# Antibody Fv designs against SdhE

The target was the FAD assembly factor SdhE from Thiomicrorhabdus.

Target sequence: MNDMESQQSFEIWKKQMRFAAKRGNLETELLLVKFINQLQFYPQEDRQHLQQLLAQSDQDLFCWLLQASEHVDPACDDSIPAQFRSLIQQIKTVYLS

Starting Fv, numbered sequentially along each chain: VH: EVQLVESGGGLVQPGGSLRLSCAASEFTISLNLMSWVRQAPGKGLEWVSVISIVGSTKYADSVKGRFTISRDNSKNTLYLQMNSLRAEDTGVYYCARFGSSESHYWGQGTLVTVSS VL: DIQMTQSPSSLSASVGDRVTITCQASQDVLDYLNWYQQKPGKAPKLLIFDATNLVTGVPSRFSASGSGTDFTFTISSLQPEDIATYYCHQFLKLPFTFGQGTRLEIK

Structure prediction before any mutation:
């Protein structure tokens, strides 16, 4: 597979992930889309992990990404599955500000 | 129906202050990304400020350090505190909710006139 | 900041004409672009969301196409009530910037 075809495959995967990121809440969606857009290289294991996160319920993602903090909703913070904690933090770090 | 109603506009001298309010009905301000957009007479729309669901704020360069966006969740109301007003701040100020799909809503606007 | 450039800045056309307005983004905005109609003394009214989708209740003579950086808004048969200023608006990246507007008049 040449570099052009490999880059094309990665960009197709990113488009699929942006489609999977569409949500009823704009800020949840934009956080996910911004994270996906800035990816320049992503190992296969991490791709599968992100796909698993995007398959979680809209309510859970809203809770984990936008409501989870000691000052807003500590129950949302406590509810983040251990397997997603690092990924959620990475996404929040890239967000709007 | 979703409604946004701005108030607090008026005539003020340069260097003065005003506080704009935007009361929301049929949705919760704190669960949505909320924005202020302004329009000078005869001119285009200009983004002014945004407050995110997590409380993070951003401002247009032309208003940084002078304007403060905030919200009061108990009153379901968005605010824009405008200090050190200048003639170029004159315009109609709109409260807006930019959402997903069709869910983009605007208030009617409130006029701010900065003049001697 | 993402600059949004509309063309033309103003346009005069006859009832029944096809009207086309373009909007170019300085960076890729994907499909996060809306088209608004604004009449004097009124708030902007959403006509097209997410680059191509017609808002429920908006007449079918309005349409739009494009993605990425190049967007087109069309009125297939201009009506007298379409006199307004039209804006494109990107909402992918802060600040959520507007085009400078296109003033549409009837000859």
């Amino acid at each position: 597979m040449n570099d052009m075809e490999s880059q094309q495959s990665f960009e197709i995967w990113k488009k699929q992930m942006r489609f999977a990121a569409k949500r009823g809440n704009l800020e949840t969606e934009l956080l996910l889309v911004k994270f996906i857009n800035q990816l320049q290289f992503y190992p296969q294991e991490d791709r599968q992990h992100l796909q698993q996160l995007l398959a979680q319920s809209d309510q859970d993602l809203f809770c984990w990404l936008l409501q989870a903090s000691e000052h807003v909703d500590p129950a949302c913070d406590d509810s983040i599955p251990a397997q997603f904690r690092s990924l959620i933090q990475q996404i929040k770090t890239v967000y709007l500000s | 129906e979703v409604q946004l109603v701005e108030s607090g506009g008026g005539l003020v001298q340069p260097g003065g202050s005003l506080r704009l309010s935007c009361a929301a009905s049929e949705f919760t301000i704190s669960l949505n990304l909320m924005s202020w957009v302004r329009q000078a007479p005869g001119k285009g729309l200009e983004w002014v400020s945004v407050i995110s669901i997590v409380g993070s704020t951003k401002y247009a360069d032309s208003v940084k350090g002078r304007f403060t966006i905030s919200r009061d969740n108990s009153k379901n109301t968005l605010y824009l505190q405008m200090n050190s007003l200048r003639a170029e701040d004159t315009g109609v100020y709109y409260c807006a909710r930019f959402g997903s799909s069709e869910s983009h809503y605007w208030g009617q606007g409130t006029l701010v006139t900065v003049s001697s | 900041d993402i600059q949004m450039t509309q063309s033309p800045s103003s346009l005069s056309a006859s009832v029944g004409d096809r009207v086309t307005i373009t909007c170019q983004a300085s960076q890729d905005v994907l499909d996060y672009l809306n088209w608004y109609q604004q009449k004097p003394g009124k708030a902007p009214k959403l006509l097209i969301f997410d680059a191509t989708n017609l808002v429920t209740g908006v007449p079918s003579r309005f349409s739009a196409s494009g993605s990425g950086t190049d967007f087109t808004f069309t009125i297939s048969s201009l009506q007298p009530e379409d006199i307004a200023t039209y804006y494109c608006h990107q909402f992918l990246k802060l600040p959520f910037t507007f085009g400078q507007g296109t003033r549409l008049e009837i000859k």

Every structure and change in binding described here was predicted by computation, and none was measured.

## The heavy loops and the contacts around target L26 and E27

Round 1 combined heavy L33F and light L30I. Heavy L33 had rested against target E27, and light L30 against target R18. The call for the pair was that predicted binding went down. The phenylalanine reached target L26 and L30 as well as E27, while the isoleucine only grazed target R18, V33 and N37. The looser light-chain contact may have outweighed the added aromatic surface.

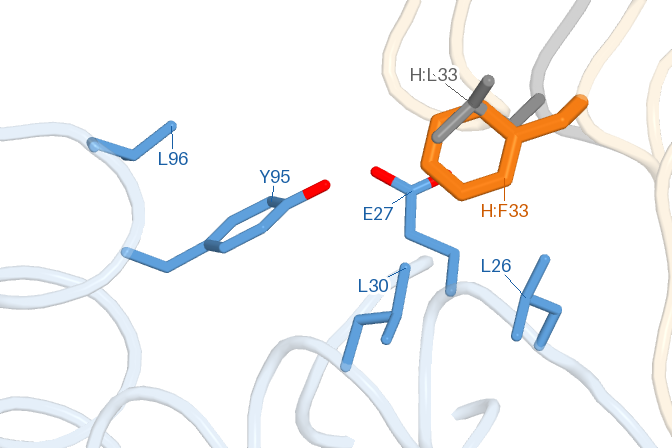
Heavy L33F beside target L26, E27 and L30, with the old side chain gray, the new one orange and target residues blue. Each close-up shows one of several predicted models, with close polar atoms joined by dashes; the text follows the consensus of the predictions, so the two can differ.

Round 2 tried heavy I53K and light D31S. Heavy I53 had packed against target E27, F62 and L66, with a backbone hydrogen bond to E27, and light D31 had formed a salt bridge with target K22. With these in place, the binder was predicted to fall far short of the incumbent, still the starting design. No reliable pose emerged. Placing a charge against hydrophobic residues and removing a salt bridge were both plausible causes.

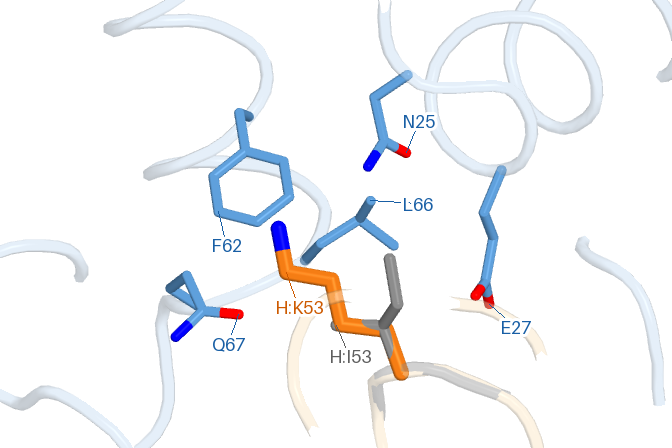
Heavy I53K, laid onto the earlier design's pose, near target E27, F62 and L66.

Round 3 paired heavy L31N with light F91L. Heavy L31 had lain against target F62 and hydrogen-bonded through its backbone to target N25, while light F91 had packed against target L26. In predicted binding, this was neither a gain nor a loss, and the incumbent stayed. The asparagine kept both contacts, and the new leucine just brushed target L26 and L30. Neither original side chain seemed essential.

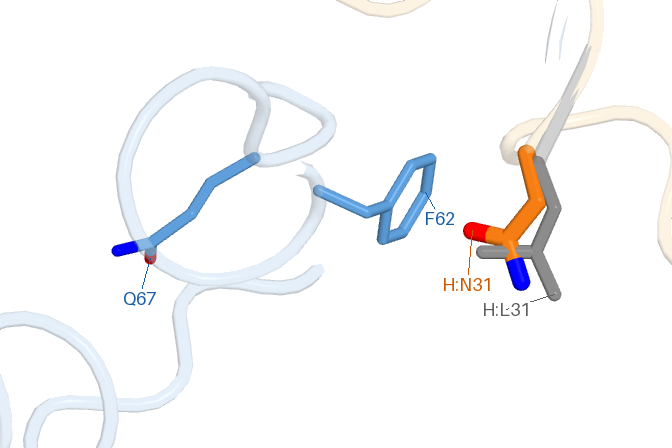
Heavy L31N near target F62 and Q67.

Round 4 took heavy L31N again, now with heavy G99D, at a glycine that had scarcely reached target L26. Predicted binding went up, and both mutations entered the incumbent. Heavy N31 preserved the leucine's contacts, while heavy D99 packed against target L26 and hydrogen-bonded to its backbone. The new contacts made position 99 the likelier source of the gain, though it was not tested alone.

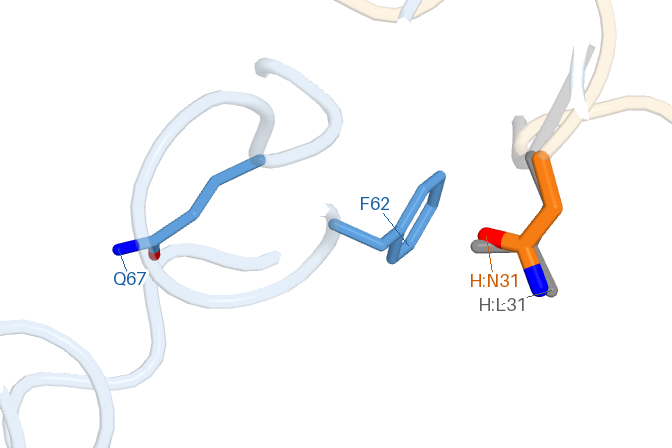
Heavy L31N, from the pairing with heavy G99D, beside target F62 and Q67.

## The light loops, CDR-H2 and the helix at target L30

Round 5 made light L92I and light F96V. Light L92 had skimmed target L30 and V33, and light F96 had sat against target L26 and L30. The binder was expected to underperform the incumbent by a wide margin. The isoleucine remained peripheral and the valine held no lasting contact, although heavy S52 gained a hydrogen bond to target E27. Valine was probably too short to cover the target leucines.

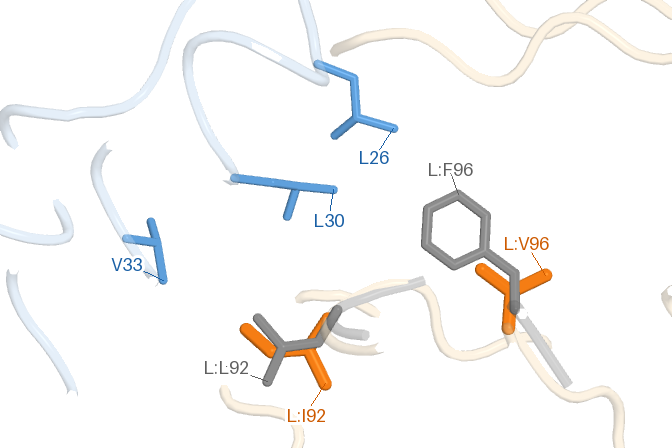
Light L92I and F96V facing target L26, L30 and V33.

Round 6 introduced heavy I53T, at the contact with target E27, F62 and L66, and light L30G, at the contact with target R18. In modelled binding, this was a step backward. The threonine added a hydrogen bond to E27 but let go of L66. The glycine made no steady contact, and light D31 lost its bridge to target K22. The polar gain apparently did not repay these losses.

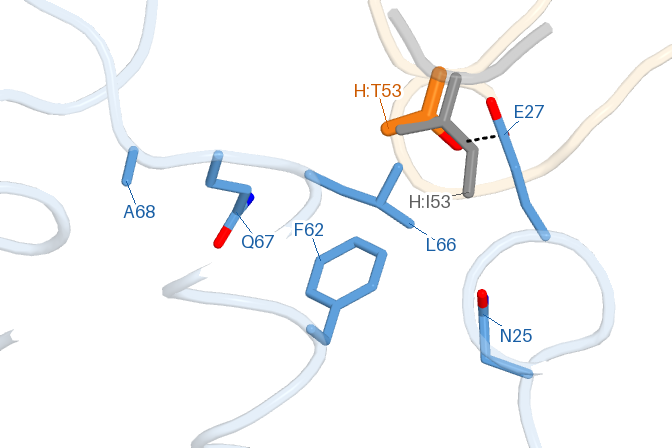
Heavy I53T near target E27, F62 and L66.

Round 7 combined heavy S52R and light F96Y. The serine had lain just within reach of target E27 and Y95, and the phenylalanine had covered target L26 and L30. The prediction was sharply lower binding. The arginine packed against E27 and Y95 without a salt bridge, and the tyrosine only grazed L30. Light Y32 reached target V33, but heavy D99 lost its hydrogen bond. The added bulk may have disturbed the fit around the leucines.

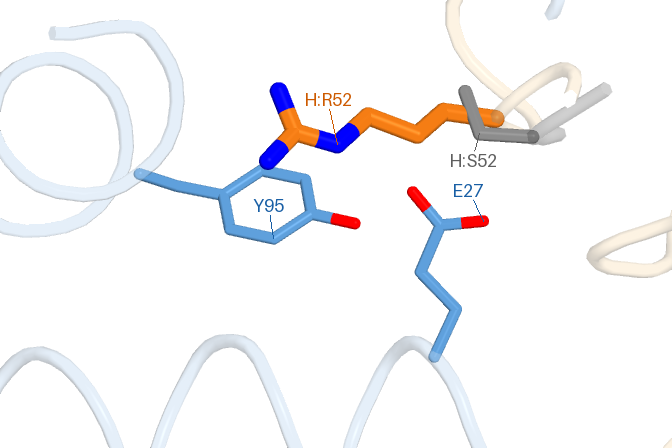
Heavy S52R beside target E27 and Y95.

## CDR-H3 and target K22 to E29

Round 8 tested heavy S52Y, at the same marginal contact, with heavy S100E. Heavy S100 had nestled against target G24 and hydrogen-bonded to the backbone of target R23 and G24. The modelled binder trailed the incumbent badly. The tyrosine lay against target E27 and Y95. The glutamate still touched G24 but lost the serine's hydrogen bonds and approached target E29, a likely source of repulsion. The heavy D99 bond also disappeared.

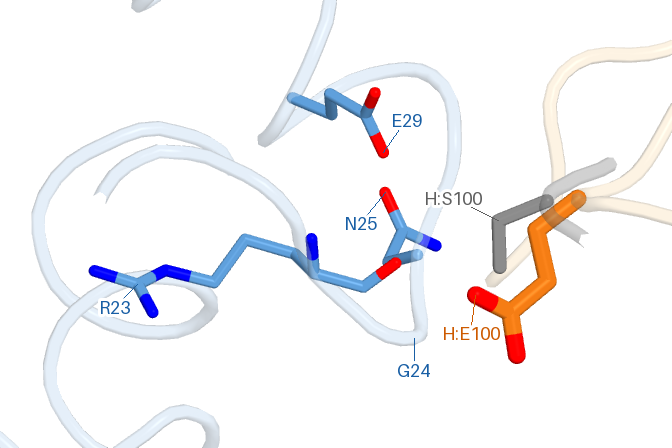
Heavy S100E near target R23, G24 and E29.

Round 9 made light D31R and light F91Y, changing the partners of target K22 and L26, respectively. Predicted binding took a step back. The arginine found no stable partner, as might be expected of a positive charge near a lysine. The tyrosine stayed on L26 and heavy S100 joined it, but heavy D99 lost its bond there. Giving up the salt bridge was a plausible cost.

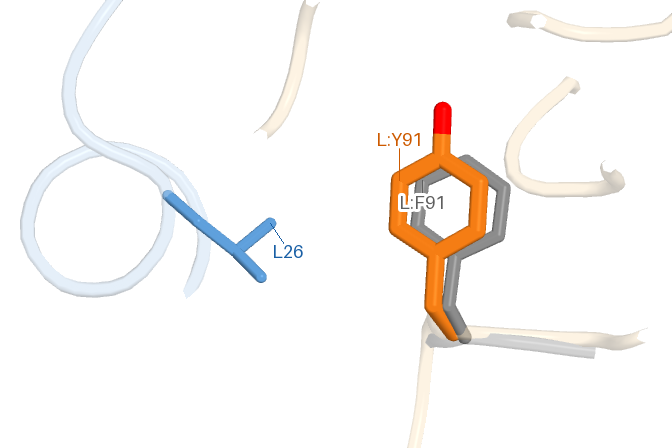
Light F91Y against target L26.

Round 10 brought together heavy L33K, S52W and S100H. Heavy L33 and S52 had only skirted target E27, the serine also Y95, while heavy S100 had bonded to the target backbone at R23 and G24. Computed binding was far down. The complex had no dependable pose, so there were no contacts to explain it. Crowding was possible, since both serines had given way to rings.

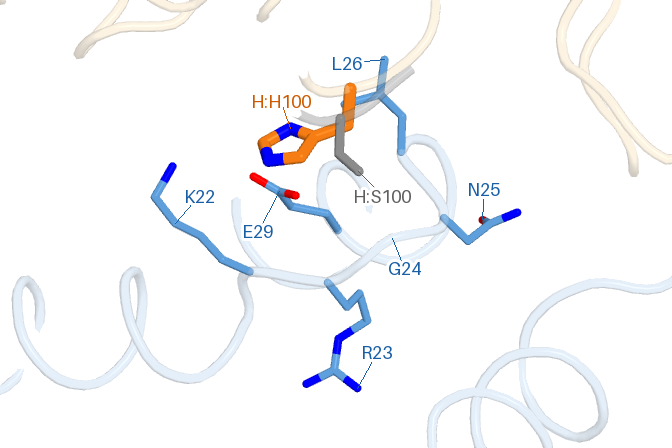
Heavy S100H with target residues K22 through L26 and E29.

Round 11 combined heavy S52G, heavy V54L and light Y32R. Heavy S52 had been marginal, heavy V54 had packed against target L66, and light Y32 had rested on target E29 and L30, hydrogen-bonding to E29. The binder was predicted to lag far behind the incumbent. The glycine stayed marginal, and the leucine added contact with target Y95. The arginine bridged to E29 and bonded to the target R18 backbone, but left L30 and pressed against the like-charged target K22. Light D28 and L30 picked up target K15 while heavy N31 lost target N25 and F62, suggesting an unfavorable shift of the whole Fv.

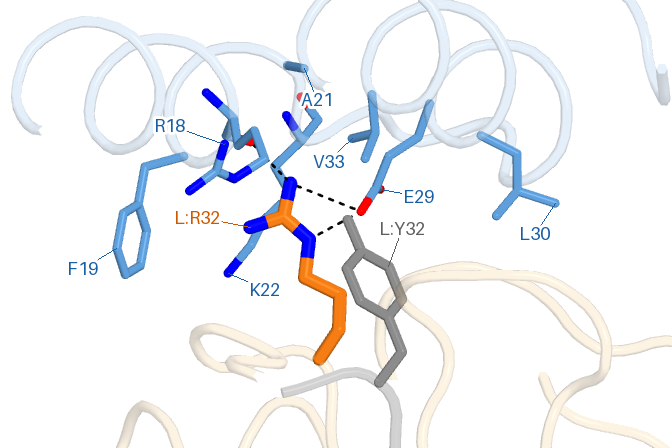
Light Y32R among target R18, K22, E29 and L30.

Round 12 paired heavy S100N, at the contact with target R23 and G24, with light L92Y, which had barely met target L30 and V33 as a leucine. In computed binding, this ranked below the incumbent. The asparagine kept the R23 bond and traded G24 for target L26 and E29. The tyrosine reached target K34 and hydrogen-bonded to target N37. These contacts did not explain the decline.

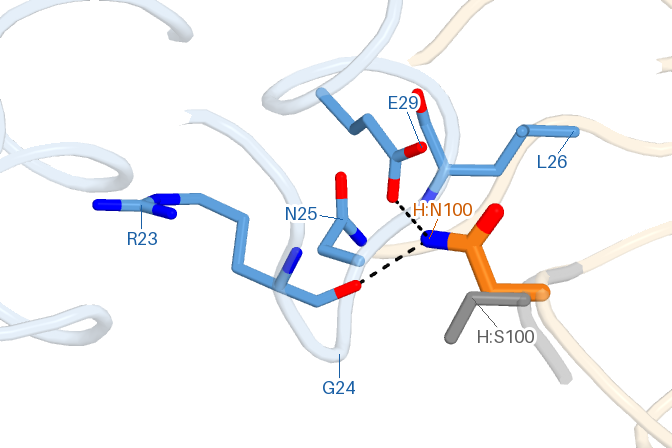
Heavy S100N near target R23, G24, L26 and E29.

## CDR-H2, CDR-H3 and the surface around target E27 and L66

Round 13 made heavy I53V and V54R. Both old residues had packed against target L66, and the isoleucine also against target E27 and F62. The call was for higher predicted binding, and the pair joined the incumbent. Heavy V53 kept the isoleucine's contacts. Heavy R54 formed a salt bridge and a backbone hydrogen bond with E27, lay along target L31 and L66, and bonded to the backbone of target K92 and V94. Heavy K58 and light L94 engaged the target's C-terminal tail, though heavy S100 lost its G24 bond. Arginine probably suited the site because its long stem could pack while its charged tip found polar partners, but its effect was not isolated.

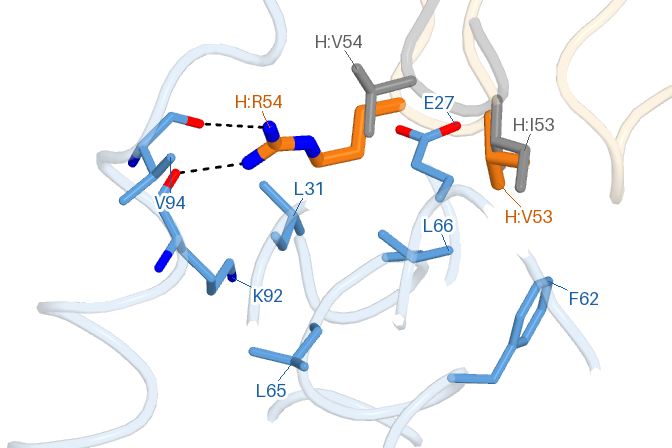
Heavy V54R and I53V among target E27, L31, F62, L66, K92 and V94.

Round 14 tried heavy D99E and light L30P. The aspartate had bonded to the target L26 backbone, and the leucine by now only grazed target R18, V33 and N37. The binder was expected to underperform the incumbent. The glutamate merely brushed target G24 to L26, and the proline made no steady contact. Heavy R54 lost its backbone bond to target E27, and heavy S100 its bond to target R23. A longer acid or a stiffer loop may have upset the fit.

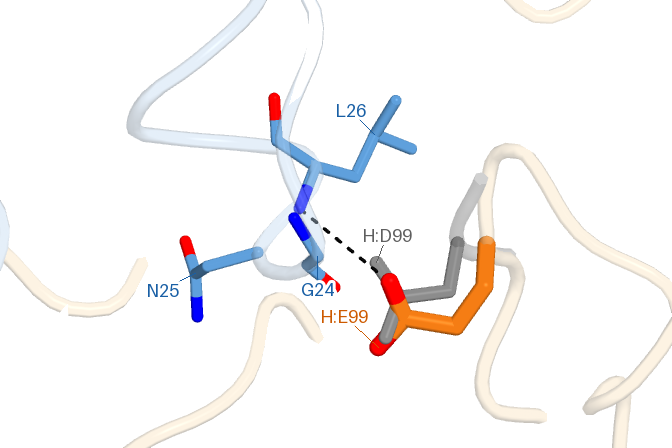
Heavy D99E beside target G24, N25 and L26.

Round 15 combined heavy D99S, heavy H104T and light F91L. Heavy D99 had bonded to target L26, light F91 had packed against it, and heavy H104 had made no lasting target contact. In predicted binding, this was an improvement, and all three were carried forward. The serine and leucine touched the target only lightly, and the threonine stayed clear. Heavy S100 switched its hydrogen bond from target R23 to E29, light Y32 gained target V33, and light D50 replaced light D31 as the partner of target K22. Smaller side chains may have let their neighbors settle better, and the D99 bond was evidently dispensable here.

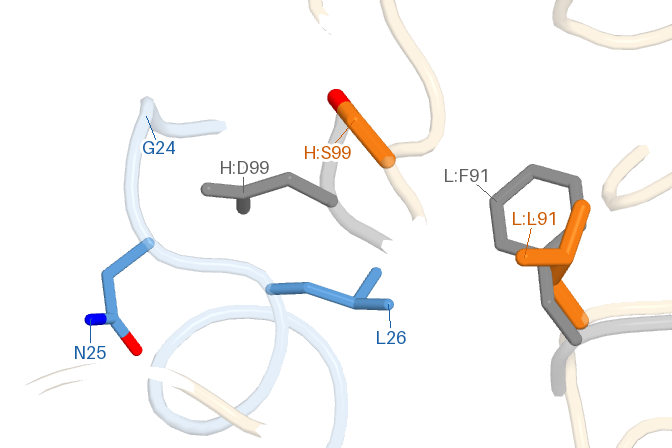
Heavy D99S and light F91L near target G24, N25 and L26.

Round 16 made heavy N31I, S52G and V53L. The asparagine had contacted target N25 and F62, the serine had grazed target E27, and the valine had packed against target E27, F62 and L66. Modelled binding was down. Positions 31 and 52 kept their contacts, but the leucine no longer packed against E27. Heavy S56 bonded to E27 while heavy R54 lost its salt bridge, and heavy K58 and light L94 loosened their hold on the tail. A rearranged CDR-H2 was the likely cause.

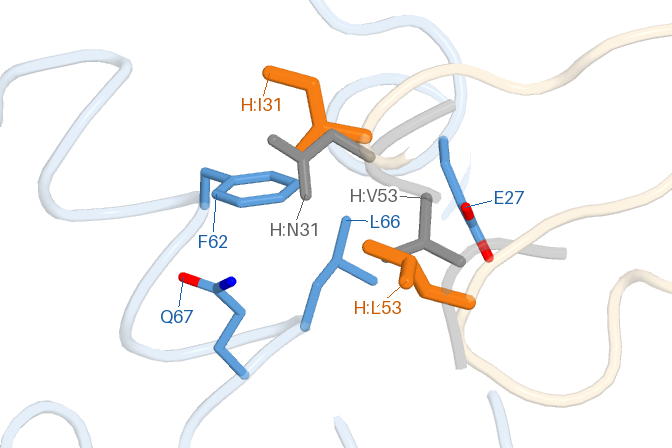
Heavy V53L and N31I near target E27, F62 and L66.

Round 17 paired heavy V53F, at that same contact, with light L91V, where the leucine had skimmed target L26 and L30. The binder was predicted to fall behind the incumbent. Light V91 remained marginal. The phenylalanine traded packing against target E27 for Q67, and heavy R54 lost target L31, L66 and K92. The ring may have displaced its arginine neighbor.

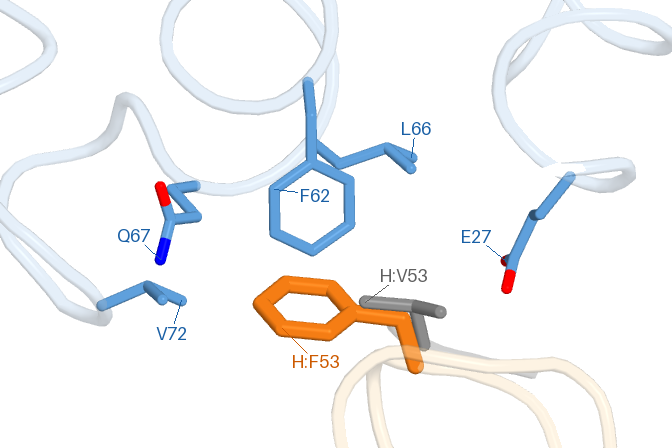
Heavy V53F near target E27, F62, L66 and Q67.

Round 18 tested heavy L33I and S100D. The leucine had packed against target L26 and E27, and the serine had hydrogen-bonded to target E29. In expected binding, this was a step backward. The isoleucine kept only E27. The aspartate bridged to target K22 but sat near E29, and heavy R54 lost target L31, K92 and V94. As with glutamate earlier, an acid at position 100 probably met repulsion from E29.

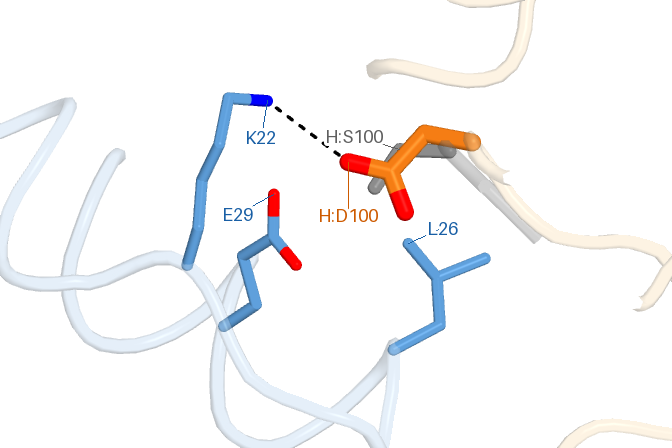
Heavy S100D near target K22, L26 and E29.

## The whole interface

The best design came from round 15 and was predicted to bind far better than the start, with a confidently modelled interface. It carried heavy L31N, I53V, V54R, G99S and H104T, and light F91L.

Final sequence: VH: EVQLVESGGGLVQPGGSLRLSCAASEFTISNNLMSWVRQAPGKGLEWVSVISVRGSTKYADSVKGRFTISRDNSKNTLYLQMNSLRAEDTGVYYCARFSSSESTYWGQGTLVTVSS VL: DIQMTQSPSSLSASVGDRVTITCQASQDVLDYLNWYQQKPGKAPKLLIFDATNLVTGVPSRFSASGSGTDFTFTISSLQPEDIATYYCHQLLKLPFTFGQGTRLEIK

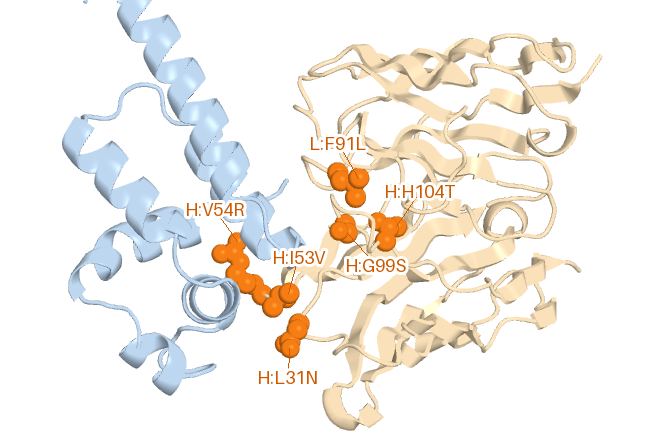
The whole final complex, with the target pale blue, the binder pale orange and side chains that differ from the start as orange spheres.

Because the mutations came in groups, the preferences at single positions remain inferences. Around target E27, F62 and L66, the predictions favored a compact, beta-branched hydrophobic residue at heavy 53 beside arginine at heavy 54, with asparagine sufficient at heavy 31. Heavy K58 and light L94 extended that surface to target L96 and S97. Target L26 and L30 were best covered by light F96 and heavy L33. Target E29 suited neutral hydrogen-bond donors, light Y32 and heavy S100, and target K22 suited an acidic partner, finally light D50. Small side chains served at heavy 52 and 99.

The predictions disfavored designs with bulk at heavy 52, a charged, polar or aromatic residue at heavy 53, an acid at heavy 100, arginine at light 31 or 32, or valine or tyrosine in place of light F96. New contacts tended not to pay when they came at the expense of the packing on the target leucines or the network around heavy R54.